How can a small protein grip a surface that mixes greasy patches with charged groups? The target here is a polyketide cyclase from Actinomycetes, and its site sets tryptophan, proline and aliphatic side chains among arginines and an aspartate, spread over helices, strand and loops. A binder has to cover nonpolar surface without leaving polar groups cut off from both water and a partner.

Target sequence: MHTERHQTPATVDQVWAVIADGWSYPCWVVGASRMRAVSGDWPAPGARLHHSVGAWPALLDDDTEVVECEPGRRILLRAKARPFFGVAAVEITLEPQGGGTLISMREDASQGPGRFVPQAARQAAIARRNSETLTRLALIAEHATEPRRS

Starting design, a minibinder of 82 residues: MSLLEFIKKLFSETGGNITHTEIHNELKKQFPDSDLTMEVPLVFDKEAGEEVQEIIPELEGETVIVHISNKTGELISVRLKN

This is the structural model for those sequences.
């Protein structure tokens, strides 16, 4: 289990709008490469992103499913990050902080070959990937138009 | 209306205030029952000297490349793939 945290001046609504934009997933999630489809009512529980992982021509089709969602506050994902970490549980939470947002991302590889990699090496790789992911999420959110009426 | 022309129209009408999901949904509305595909990577653009959001819709052999600044959110270009 690993948790990355990232402070951004973007509001909770700005950050959530990026998360709720399912087609934007490859723009901020390190390792995701191509969106092919969104099924269900993303980010409602049961919705799925149909994407690829890897680099062309060695792409693998994969999906990510919403397990739980508290709009504007929390999303729990089941990501099939093959071949690296098998199946991972990824939780993103948003807390208002000083006019901006504290973004927390917790990831645990629950299935597959990733659970057999030495724990310290696995945690270091997850930390680097998730730190970059949160940096990208924050950057996109900071430039997004506020989604609510004003 | 071609894929390229429609995408340019979308960005012009919205002033760039449009999400990736909204772009996809508008494309599906304009080209229903088509073989439309769309890819969305984040890439480093050497000419811009920065990472850009890249949106690559493709329809009936026409492939369009949209670049949006990841730093500012501004539209950089809309062009046909060469």

All structures and outcomes here are computed rather than measured, so real binding may differ. Each trial makes one mutation in the parent, the best design so far.

## Trial 1: H20→P

Q: Binder H20, in helix 2, lies against target W23 and S24, and its backbone hydrogen-bonds to target D21. Relative to the parent, would H20→P be expected to raise or lower binding?

A: Lower it, most likely. The mutant cannot be placed reliably on the target, so its contacts are unknown. Proline has no backbone NH to donate and restricts the shape of the chain, so it plausibly breaks the bond to D21 or distorts the helix. The starting design remains the parent.

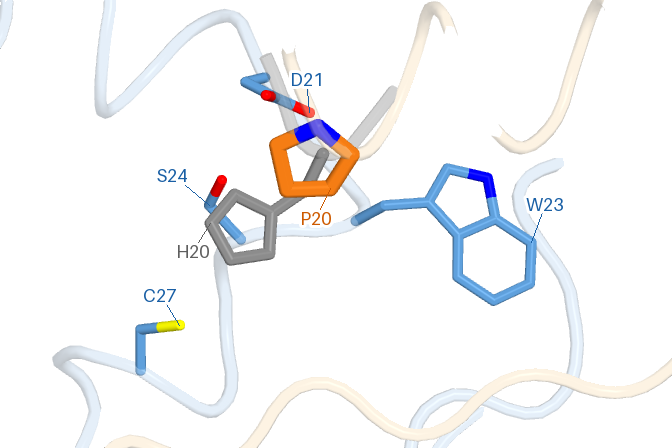
H20→P, with the old side chain in gray, the new one in orange, and target D21, W23, S24 and C27 in blue. Each close-up shows one of several predicted models, with close polar atoms joined by dashes; the description keeps to bonds found in a majority of the models.

## Trial 2: E39→R

Q: Binder E39, in strand 1, rests against target R34. Would E39→R help or hurt the predicted interaction?

A: Neither, really. R39 still lies against R34 despite the reversed charge. Arginines can stack with their tips in water, which may explain the tolerance. The parent keeps E39.

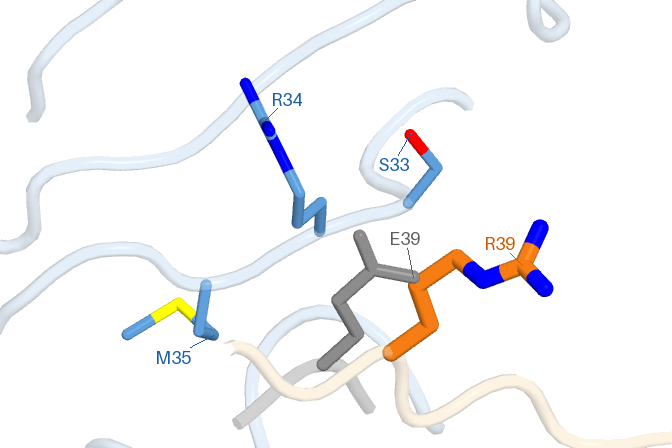
E39→R beside target S33, R34 and M35.

## Trial 3: M38→L

Q: Binder M38, in strand 1, contacts target W23. Is predicted binding increased, decreased or unchanged by M38→L?

A: Unchanged. L38 still meets W23 and adds a backbone-to-backbone hydrogen bond with target M35, while binder T21 loses its bond to the backbone of target G22. Either nonpolar side chain seems to suit the tryptophan, and the bonding changes may offset each other. M38 stays.

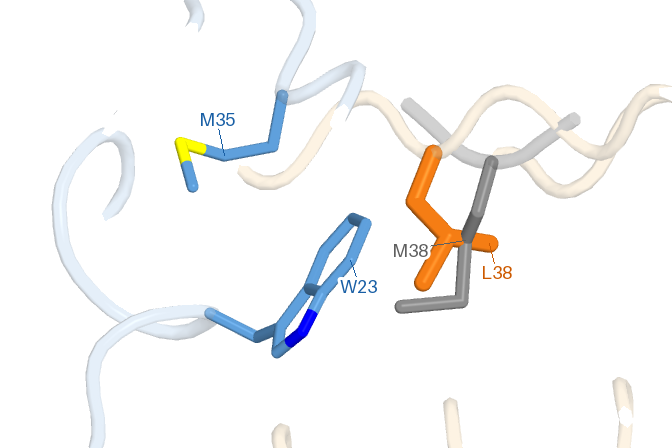
M38→L with target W23 and M35.

## Trial 4: V40→L

Q: Binder V40, in strand 1, only grazes target W23, P26, C27, S33 and M35. Would V40→L be expected to raise or lower binding?

A: Neither; binding would likely stay about the same. Although larger, L40 makes no consistent contact with the target. Binder N70 gains a hydrogen bond to the backbone of target L139, and binder N17 loses contact with target T145, which suggests that the binder shifts without fitting better. V40 stays.

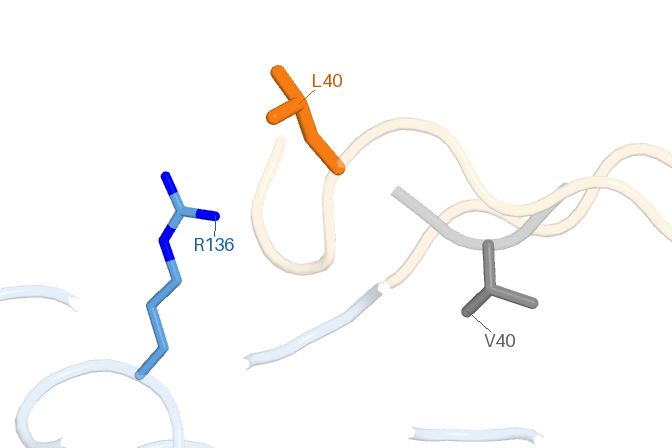
V40→L near target R136, with the old binder overlaid on the new pose.

## Trial 5: E39→K

Q: Binder E39 still sits against target R34. Would E39→K help or hurt the modelled interaction?

A: Neither, really. K39 contacts target S33 and brings its positive charge near R34, while binder T37 now touches that arginine. The added contacts may balance some repulsion. In this parent, position 39 shows no clear charge preference, and E39 is retained.

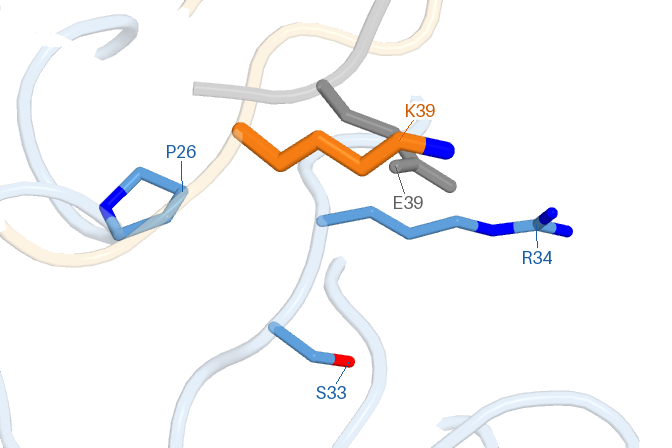
E39→K with target P26, S33 and R34, the old binder superimposed on the new pose.

## Trial 6: H24→M

Q: Binder H24, in helix 2, leans on target W23. Does H24→M leave predicted binding increased, decreased or unchanged?

A: Unchanged. M24 meets the same tryptophan and finds no new partner. A flexible thioether apparently covers this part of the ring about as well as an imidazole does. The parent keeps H24.

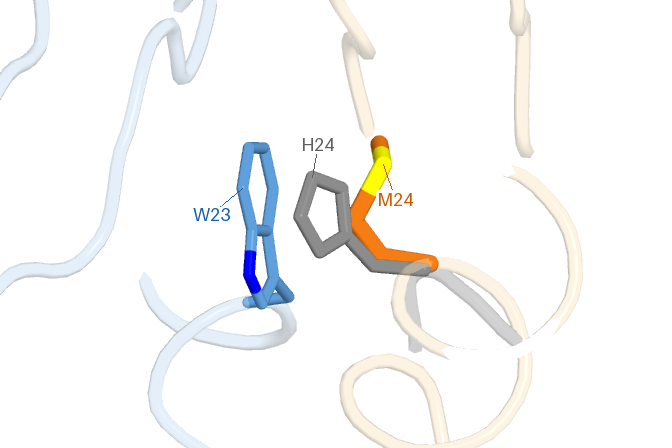
H24→M next to target W23.

## Trial 7: N70→L

Q: Binder N70, in a loop, makes only glancing contact with target L139, I140 and H143. Would N70→L be expected to raise or lower binding?

A: Raise it, most likely. L70 settles against target I140, and binder Q53 now reaches I140 too. The probable reason is a better chemical match: an amide is costly to remove from water beside an aliphatic patch, whereas leucine buries nonpolar surface on both partners. N70→L is carried forward.

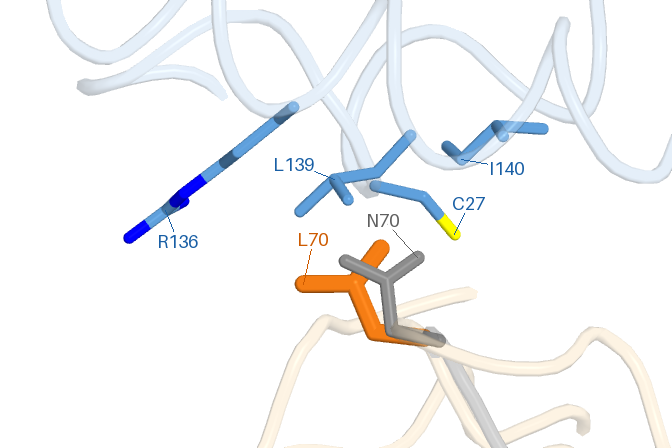
N70→L with target C27, R136, L139 and I140.

## Trial 8: H20→F

Q: In the new parent, binder H20 touches target W23 and S24 and bonds through its backbone to target D21. Would H20→F help or hurt the predicted interaction?

A: Help, by a large margin. F20 keeps the same partners, and the differences appear elsewhere. Binder V40 forms a backbone-to-backbone hydrogen bond with target M35, and binder P41 meets target R34, while binder T21 loses its bonds to the backbone of target G22 and W23.

The contacts at position 20 do not explain the gain. One inference is that replacing histidine lets the binder reseat, bringing strand 1 closer to the target's strand. H20→F joins the parent.

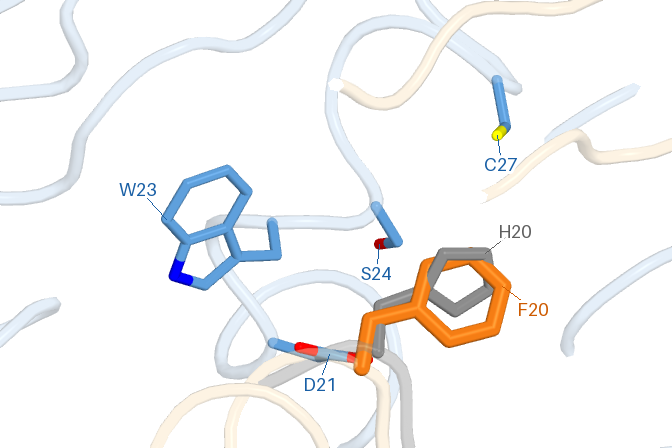
H20→F among target D21, W23, S24 and C27.

## Trial 9: P41→M

Q: Binder P41, in strand 1, now lies against target R34. Is predicted binding increased, decreased or unchanged by P41→M?

A: Increased, and greatly. M41 contacts both S33 and R34 of the target. Its neighbours gain as well, with binder E39 reaching target R36 and binder V40 resting on target P26.

Proline fits a regular strand poorly, so its removal may let this segment lie more closely along the target. Methionine also offers a longer nonpolar chain to lay beside the arginine. This trial cannot separate the two effects. P41→M is carried forward.

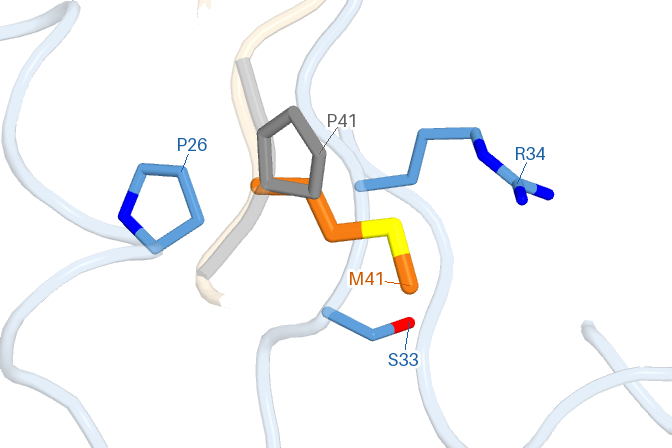
P41→M beside target P26, S33 and R34.

## Trial 10: I18→L

Q: Binder I18, in a loop, has no lasting contact with the target. Would I18→L be expected to raise or lower binding?

A: Neither, most likely. L18 also stays clear of the target, so exchanging these isomers probably matters little to the interface. Elsewhere, binder E51 comes near the like charge of target E132 without evident cost. I18 stays.

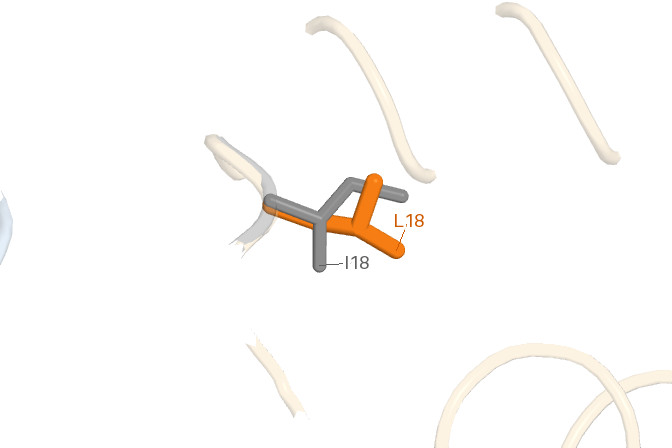
I18→L, with no target residue near enough to be drawn.

## Trial 11: T21→H

Q: Binder T21, in helix 2, hydrogen-bonds to target D21 through both backbone and side chain. Would T21→H help or hurt the modelled interaction?

A: Neither, really. H21 keeps only the backbone bond. Binder L70 gains contact with target R136, and binder E51 approaches the similarly charged target E132. The threonine hydroxyl thus seems dispensable, or its loss is offset. The parent keeps T21.

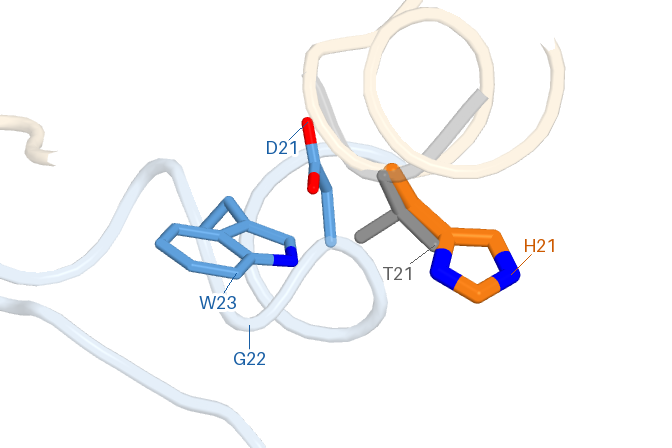
T21→H with target D21, G22 and W23.

## Trial 12: F20→R

Q: Binder F20 covers target W23 and S24, with its backbone bonded to target D21. Does F20→R leave predicted binding increased, decreased or unchanged?

A: Unchanged. R20 preserves those contacts and also lies against D21. Binder T21 regains its bonds to the backbone of target G22 and W23, along with contact with W23. An aromatic ring is apparently unnecessary in this parent, perhaps because arginine's hydrocarbon stem can cover similar surface. F20 stays.

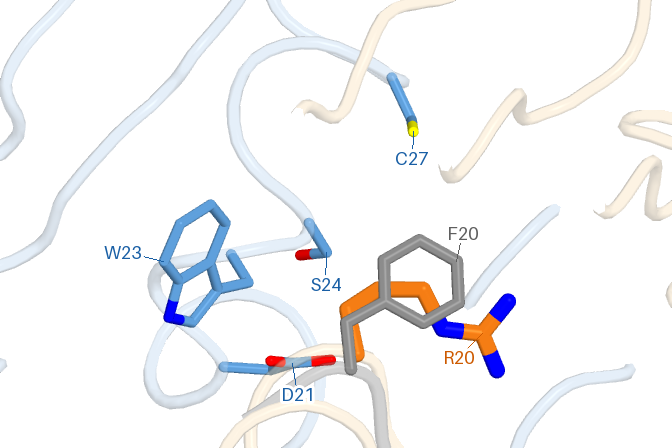
F20→R among target D21, W23, S24 and C27.

## Trial 13: E51→N

Q: Binder E51, in strand 2, just brushes target R136. Would E51→N be expected to raise or lower binding?

A: Neither; it would likely leave binding as it is. N51 holds no steady partner on the target. Since removing the charge has so little effect, any attraction between E51 and R136 is probably weak. E51 is retained.

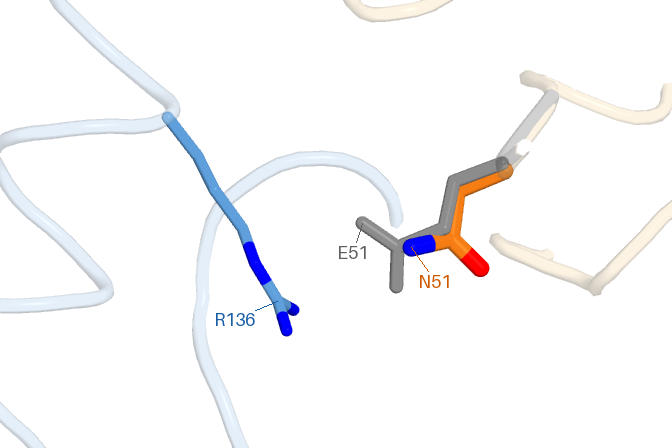
E51→N near target R136.

## Trial 14: K71→N

Q: Binder K71, in a loop, hydrogen-bonds through its backbone to target H143. Would K71→N help or hurt the predicted interaction?

A: Neither, really. N71 makes the same bond. That contact uses main-chain atoms common to both residues, which likely explains the tolerance. The parent keeps K71.

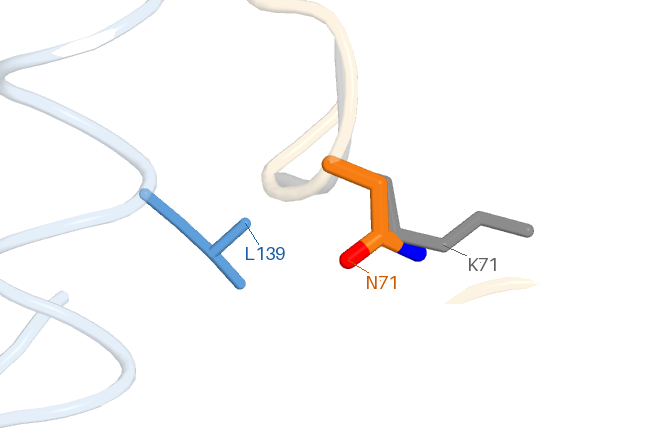
K71→N near target L139.

## Trial 15: F20→K

Q: Binder F20 still rests on target W23 and S24 and bonds through its backbone to target D21. Is predicted binding increased, decreased or unchanged by F20→K?

A: Unchanged. K20 keeps these contacts and extends to target C27, while binder E51 draws near the like charge of target E132. Phenylalanine, arginine and lysine all offer a backbone NH and a sizeable hydrocarbon surface, which may be what this position needs. F20 stays.

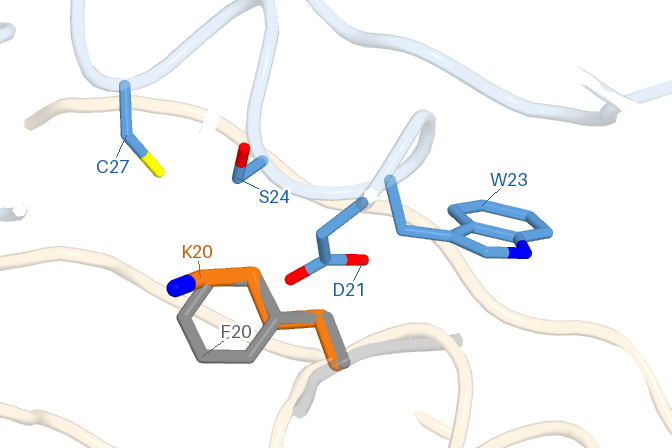
F20→K with target D21, W23, S24 and C27.

## Trial 16: E51→K

Q: Binder E51 has only a faint contact with target R136. Would E51→K be expected to raise or lower binding?

A: Neither, most likely. K51 forms a salt bridge with target E132 but also sits near the positive R136. Binder V40 adds a backbone-to-backbone bond with target R34, and binder L70 meets R136. Meanwhile, binder E39 loses its close fit against R34 and its salt bridge with target R36. Gains and losses plausibly cancel, and the mutation is not kept.

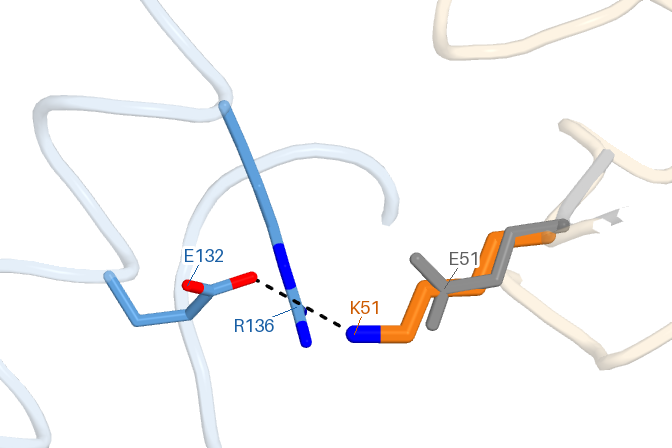
E51→K with target E132 and R136.

## Trial 17: E51→F

Q: With binder E51 still skimming target R136, would E51→F help or hurt the modelled interaction?

A: Neither, really. F51 finds no stable contact, and a new salt bridge between binder E22 and target R148 brings no clear benefit. The ring presumably has no nonpolar target surface to settle on. E51 stays.

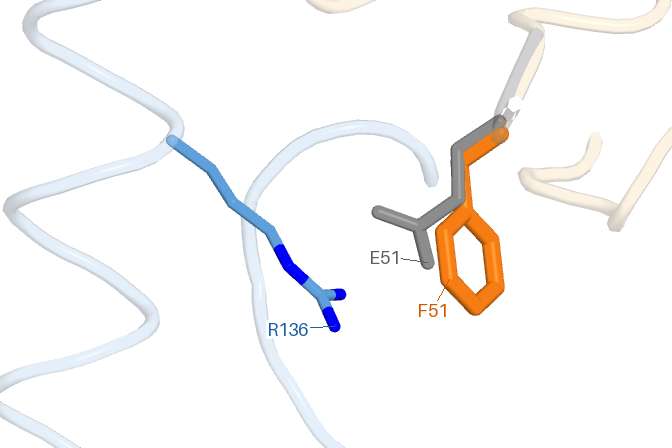
E51→F near target R136.

## What the predictions favor

The best design carries N70→L, H20→F and P41→M. It is predicted to bind far better than the starting design, and its interface is modelled with confidence.

Final sequence: MSLLEFIKKLFSETGGNITFTEIHNELKKQFPDSDLTMEVMLVFDKEAGEEVQEIIPELEGETVIVHISLKTGELISVRLKN

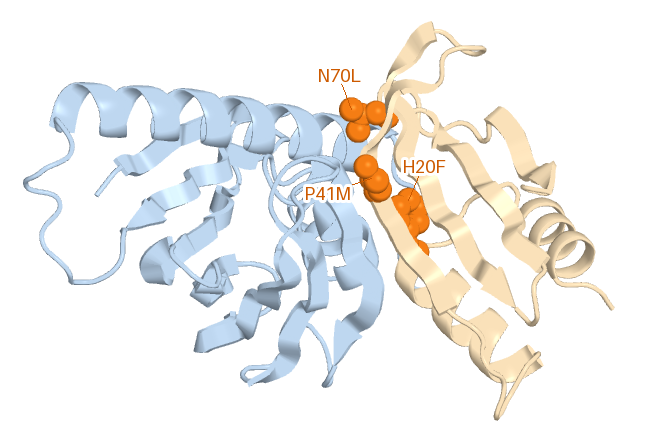
The whole final complex, with the target in pale blue, the binder in pale orange, and side chains that differ from the start as orange spheres.

Around target D21, W23 and S24, the predictions favor a helix whose backbone at binder positions 20 and 21 bonds to the aspartate. Phenylalanine at 20 does far better than histidine, and arginine or lysine serves about as well once M41 is present. Binder positions 24 and 38 cover the tryptophan, with histidine or methionine acceptable at 24 and methionine or leucine at 38.

Along target S33 to R36, they favor a closely fitted strand. Binder V40 pairs its backbone with target M35 and touches target W23 and P26, while the long, nonpolar M41 lies against S33 and R34. Binder E39 forms salt bridges with target R34 and R36, although its charge is tested only before this arrangement forms, when reversing it makes little difference.

At target I140, they favor an aliphatic side chain such as leucine at binder position 70. Nearby, binder L42 contacts target C27 and R136, binder Q53 contacts target C27 and I140, and the backbone of binder K71 bonds to target H143.

The predictions argue against proline at binder positions 20 and 41, and against leaving a polar asparagine at 70. They show little return from mutating fringe positions such as 18 and 51, even when a new salt bridge results. What they favor overall is backbone free to hydrogen-bond with the target, supported by side chains that lay hydrocarbon against its surface.